A phenylalanine on a loop of cellular retinoic acid-binding protein 1, the target, meets all three helices of an 87-residue minibinder. Nothing here is measured: every structure and outcome is computed.

Target sequence: MAFNGTWKVDHSENYDKFMEQLGINVMKRKLAEHDNLKVIIEQTGDKFHIKESSTFRTKEIDFTLAVPFDYTMADGTELSGTWELDGDVLKGKFNRKDNNKVLTTTRALVGGDLVQSYNYEGVDAKRIFKKQ

Starting binder: NNSNHNFSKKDRELIEQLKGHFRELLRIMREEGPRMSEEEVDRVVRKHFQAAVNVFNELKRRGVDVEDVKEDLEDETKELLDFVFIQ

Each step alters the current lead, initially the starting binder, and only improvements carry forward. Swapped residues are the binder's; their contact partners are the target's. Swaps come in pairs, so neither alone can be credited or blamed.

## Step 1

L25 touches M27; V41 touches V26 and M27. If built, would L25I/V41D outbind the current lead?

Result: Probably not; it is predicted to fall far short. I25 keeps M27, but D41 has no steady partner and the binder shifts. Charge probably suits this greasy patch poorly.

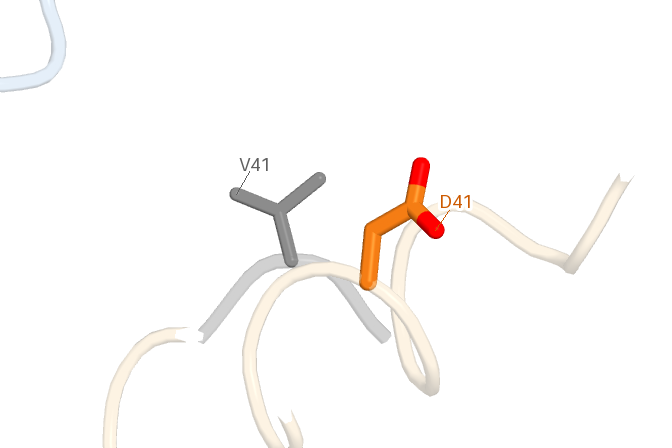
V41D, with no target residue near enough to draw (close-ups show old side chains gray, new ones orange and target residues blue). Dashes in these pictures mark polar contacts in a single prediction; only those that persist from model to model count as bonds in the text.

## Step 2

L25 rests on M27, and R46 on H34. How would you rate L25W/R46T: helpful, harmful or neutral?

Result: Very harmful to predicted binding. W25 adds L31 and T46 hydrogen-bonds to H34, but the binder moves, perhaps displaced by tryptophan's bulk.

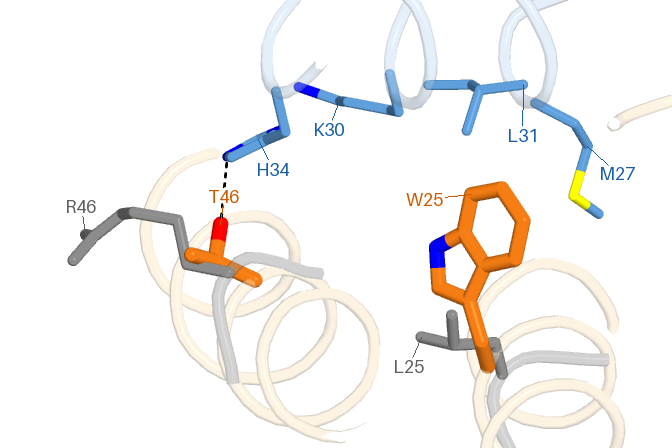
L25W and R46T with target M27, K30, L31 and H34.

## Step 3

V45 meets K30 and L31; A52 meets F56. Would V45Y/A52V compromise the binder's hold?

Result: Yes, severely, in the prediction. Both new residues merely graze the target. Larger side chains may wedge helix 2 away.

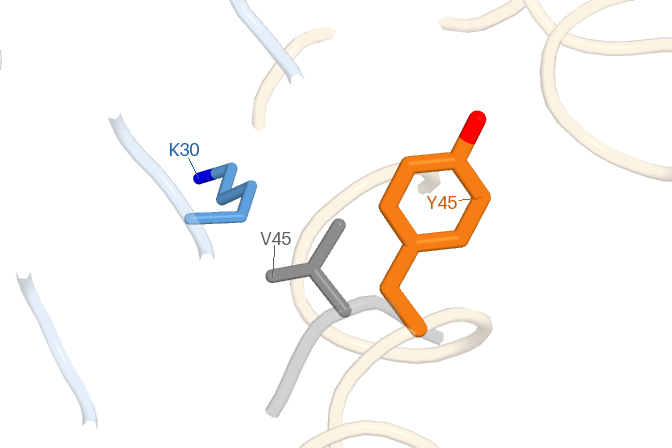
V45Y with target K30.

## Step 4

E38 forms salt bridges with R29 and K30; L80 touches K28 and L31. Does E38D/L80S help or hurt?

Result: It hurts predicted binding. D38 loses both bridges, and S80 only brushes A74. Both shorter side chains seem to lack reach.

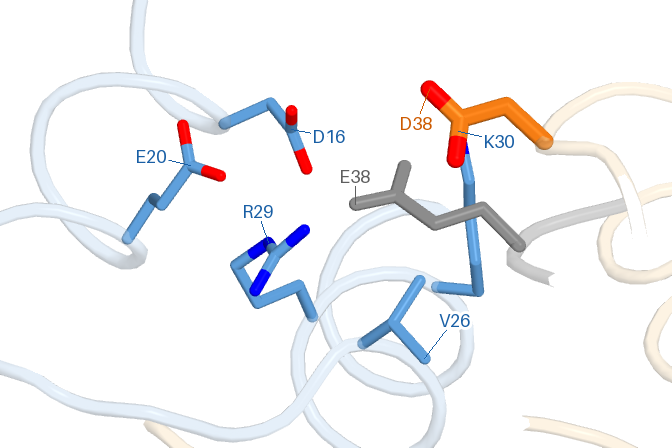
E38D with target D16, E20, V26, R29 and K30.

## Step 5

F22 leans on F56; D82 pairs with positively charged R57. Does F22I/D82L cost any binding?

Result: Yes, predicted binding drops. I22 has no steady contact and L82 turns to L31. Losing an aromatic contact and a salt bridge plausibly explains it.

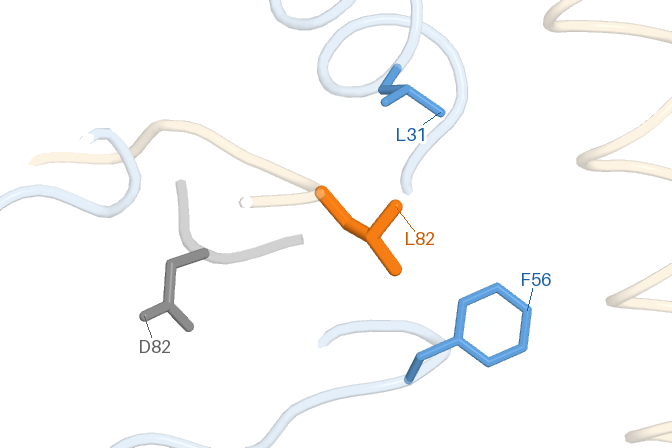
D82L with target L31 and F56.

## Step 6

M29 touches N25 and M27; A52 touches F56. Does M29W/A52I improve on the current lead?

Result: No, modelled binding declines. W29 adds V26 and I52 keeps F56, but binder L18 and V53 lose that ring, suggesting crowding.

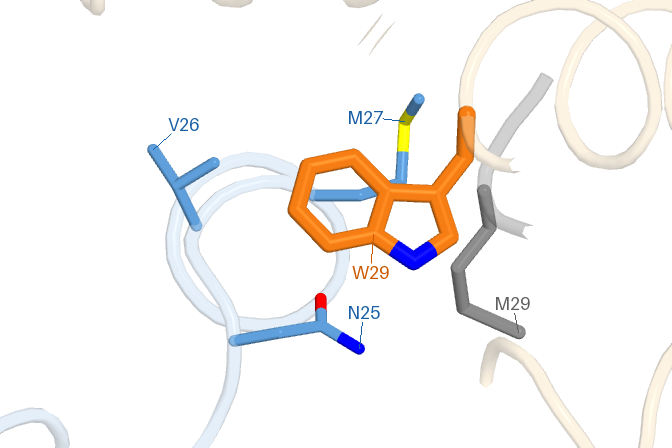
M29W with target N25, V26 and M27.

## Step 7

E38 bridges to R29 and K30; Q87 touches L37 and hydrogen-bonds to R127. Would an E38M/Q87M binder beat the current lead?

Result: Probably not; weaker binding is expected. M38 rests on V26 and K30, while M87 moves to Y71 and F94. Greasy contacts apparently do not repay the lost polar ones.

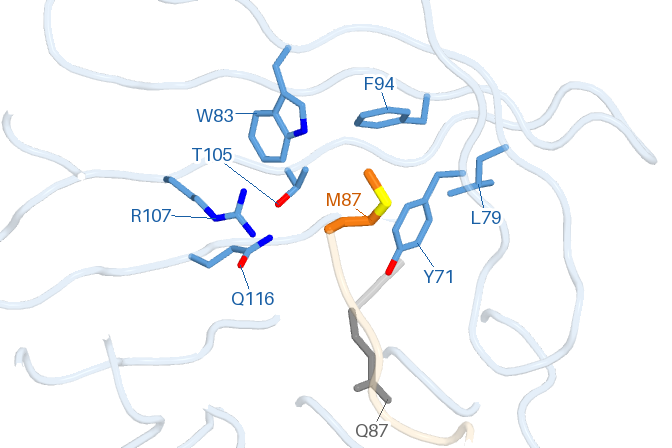
Q87M with target Y71, F94, R107 and Q116.

## Step 8

L25 contacts M27; Q87 contacts L37 and R127. Is L25V/Q87L helpful, harmful or neutral?

Result: Harmful to computed binding. L87 settles against Y71, L79 and F94, but V25 hardly reaches M27, possibly loosening helix 1.

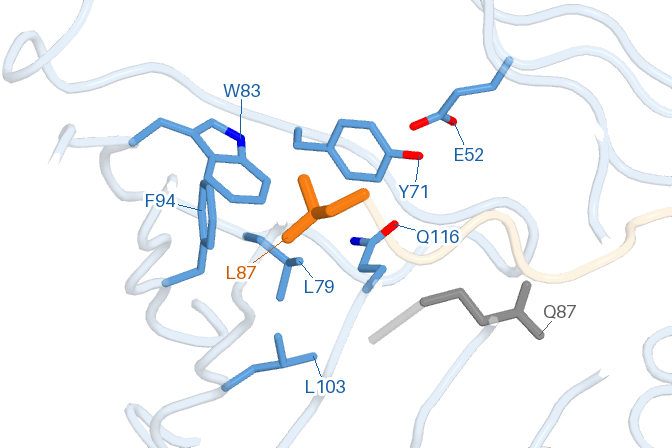
Q87L with target Y71, L79, F94 and Q116.

## Step 9

F22 touches F56; I86 lies against L103 and Y118. Would F22A/I86Y weaken the hold?

Result: Yes, the predicted hold weakens. A22 loses contact and Y86 relocates to L37 as the binder shifts. Alanine is probably too small, and tyrosine may not fit isoleucine's niche.

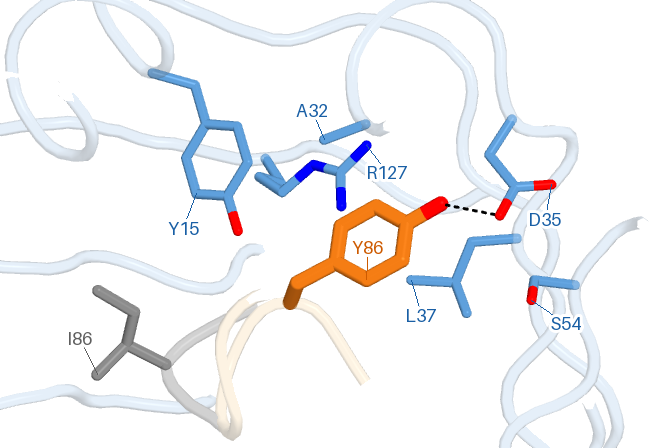
I86Y with target Y15, L37 and R127.

## Step 10

M29 meets N25 and M27; E79 skims K28 and A74. Does M29R/E79W help or hurt?

Result: It hurts predicted binding greatly. W79 gains packing against M27, K28 and L31, but R29 brings its positive charge near K28, which probably repels it.

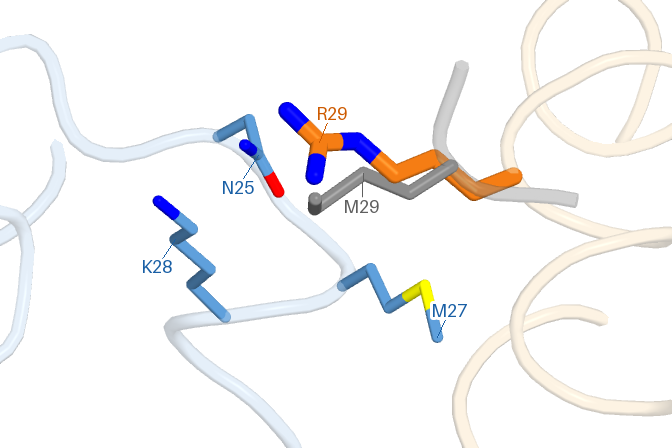
M29R with target N25, M27 and K28.

## Step 11

V41 touches V26 and M27; K78 lies along R57 and bonds to it through its backbone. Does V41F/K78W cost anything?

Result: Yes, modelled binding is lost. F41 keeps both partners, but W78 only grazes F56 and R57, and binder E38 loses its R29 bridge. The rings may be too bulky.

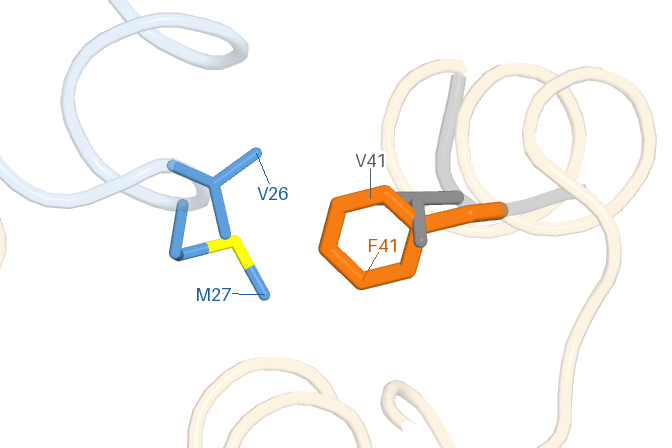
V41F with target V26 and M27.

## Step 12

F49 spans L31, H34 and F56; I86 meets L103 and Y118. Has binding improved with F49M/I86R?

Result: No, it declines sharply in the prediction. M49 loses H34, and R86 moves to M73 and A74. Methionine lacks the ring's breadth, and arginine's charge likely disfavors the hydrophobic niche.

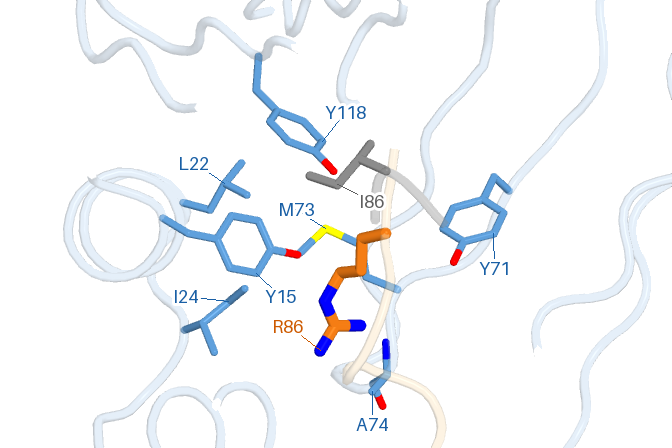
I86R with target M73, A74 and Y118.

## Step 13

V45 contacts K30 and L31; F85 nestles among I61, F69, Y71, W83 and F94. If made, would V45H/F85L beat the current lead?

Result: Probably not; it is predicted to trail badly. No reliable arrangement of the complex emerges, so contacts cannot explain why.

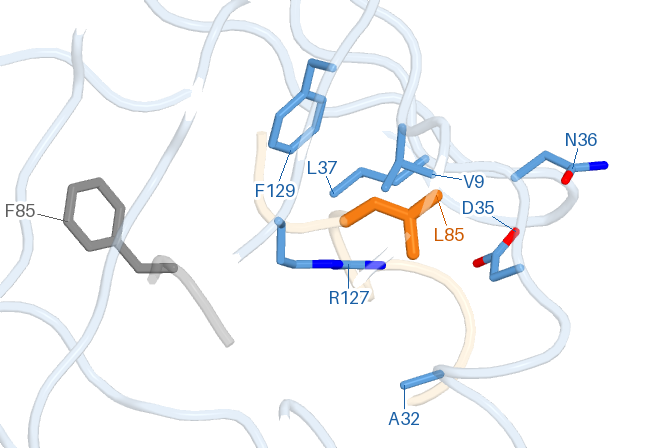
F85L, overlaid on the current lead's pose, with target A32, D35, L37 and R127.

## Step 14

V44 brushes M27; L80 rests on K28 and L31. How does V44S/L80R rate: helpful, harmful or neutral?

Result: Very harmful to expected binding. S44 has no steady partner, and R80 sits near R57, apparently trading hydrophobic packing for repulsion.

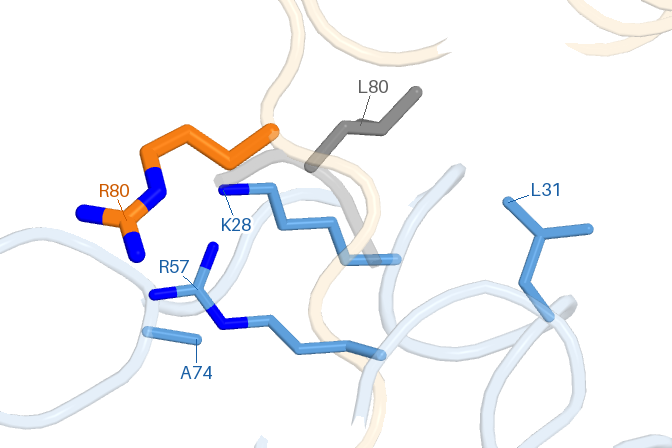
L80R with target K28, L31, R57 and A74.

## Step 15

V45 touches K30 and L31; L80 touches K28 and L31. Would V45L/L80M compromise the hold?

Result: Yes, the modelled hold loosens. L45 keeps its partners and M80 retains only L31, while binder L25 and I28 lose M27. Shape seems to matter as well as greasiness.

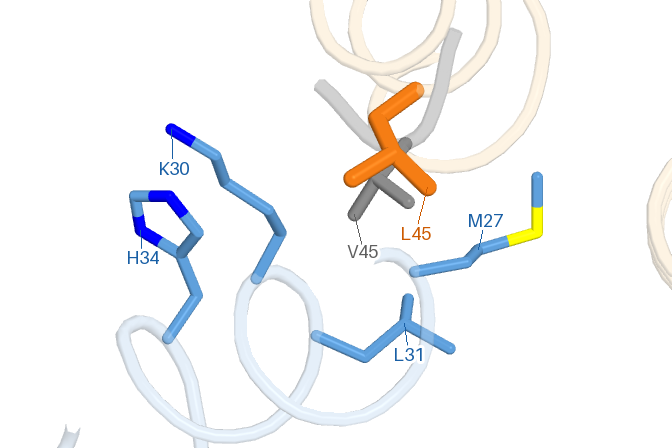
V45L with target M27, K30, L31 and H34.

## Step 16

D42 touches K30 and lies near the like-charged E33; K78 contacts R57. Does D42E/K78V help or hurt?

Result: It helps predicted binding greatly, and this variant becomes the current lead. E42 hydrogen-bonds to H34, V78 stays against R57, and the binder's tail rearranges. Glutamate's extra length may carry its charge clear of E33, while valine removes a positive charge beside R57.

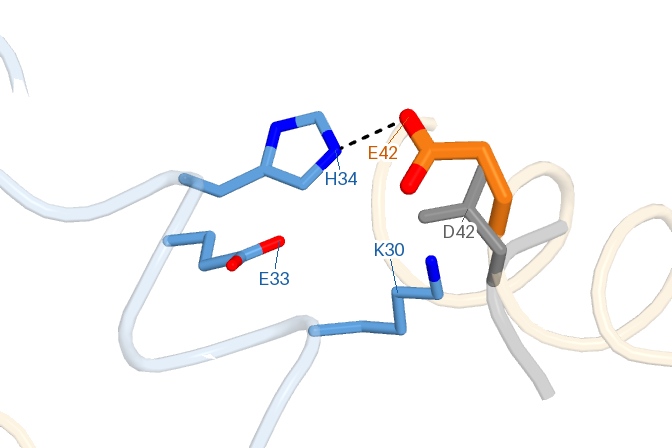
D42E with target K30, E33 and H34.

## Step 17

L81 touches F56 and R57; F85 now lies against L37, E52, S53, S54, R57 and K59. Does L81M/F85S cost any binding?

Result: No, predicted binding holds about level, and the current lead stays. M81 meets D35 and F56. S85 hydrogen-bonds to E52 and keeps the backbone bond to Y71, perhaps offsetting the lost ring.

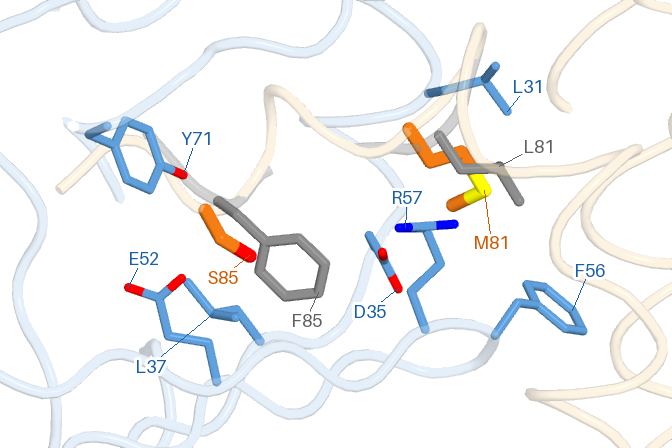
F85S and L81M with target D35, E52, F56, R57 and Y71.

## Step 18

L18 touches F56; F83 contacts I24, K28, M73, A74 and D75, with a backbone bond to Y15. Does L18I/F83A improve on the current lead?

Result: Yes, predicted binding improves, and both swaps carry forward. I18 keeps F56; A83 keeps I24, K28 and the Y15 bond. Binder K70 gains hydrogen bonds to S53 and the R57 backbone, so the benefit may be indirect.

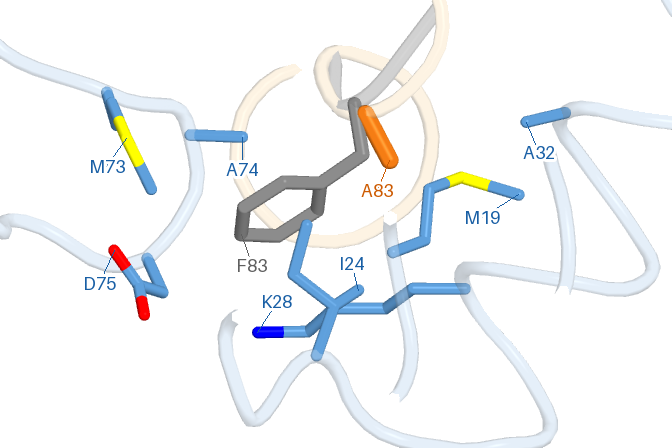
F83A with target I24, K28, M73, A74 and D75.

## Step 19

F49 touches L31, H34, D35 and F56; K70 hydrogen-bonds to S53, T58 and the backbones of S54 and R57. If built, would F49I/K70R outbind the current lead?

Result: Probably not; far weaker binding is expected. I49 loses D35 and F56. R70 trades lysine's network for a bond to the F56 backbone and sits near the like-charged R57. The binder shifts, probably because its grip on this loop is disrupted.

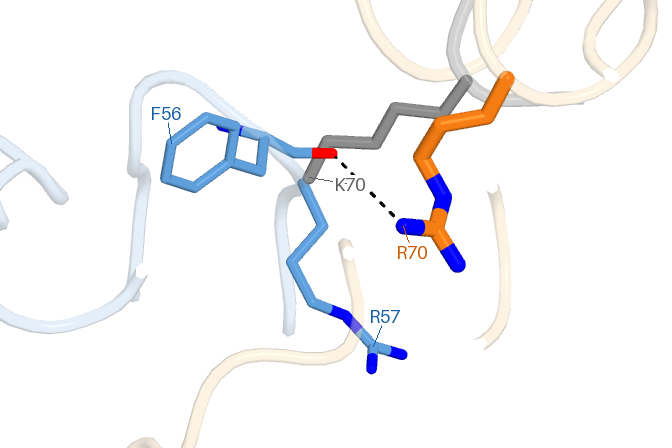
K70R with target F56 and R57.

## What this target wants

The best design comes from step 18, carries L18I, D42E, K78V and F83A, and is predicted to bind far better than the start.

Final sequence: NNSNHNFSKKDRELIEQIKGHFRELLRIMREEGPRMSEEEVERVVRKHFQAAVNVFNELKRRGVDVEDVKEDLEDETVELLDAVFIQ

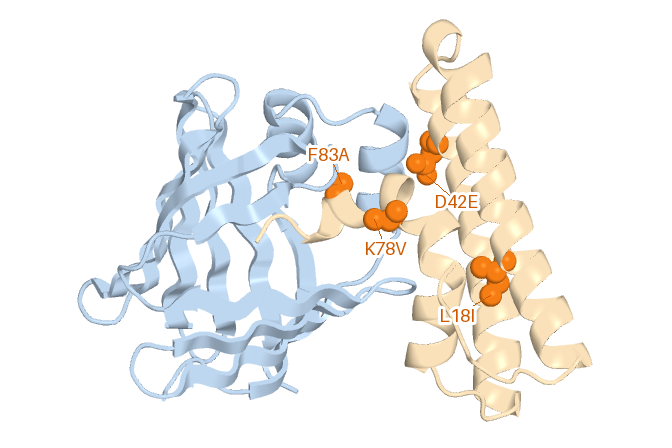
The final complex, with the target pale blue, the binder pale orange and side chains that differ from the start as orange spheres.

The predictions favor a hydrophobic cradle for target F56, including aromatic binder F22 and F49, aliphatic I18 and small A52. Against target V26, M27 and L31, they favor moderately sized greasy side chains: binder L25, M29, V41, V45 and L80.

Favored polar contacts join binder E38 to target R29 and K30, binder E42 to target H34, binder D82 to target R57 and K59, and binder K70 to the target's S53–T58 stretch. The binder's tail bonds largely through its backbone, with hydrophobic I86 and polar Q87 retained. Compact side chains suit binder positions 78 and 83, and position 85 need not be aromatic.

With the caution that every swap has a companion, the predictions argue against extra bulk at binder positions 25, 41, 45 and 52, charge at 41 or 86, losing the rings at 22 or 49, and arginine near target K28 or R57.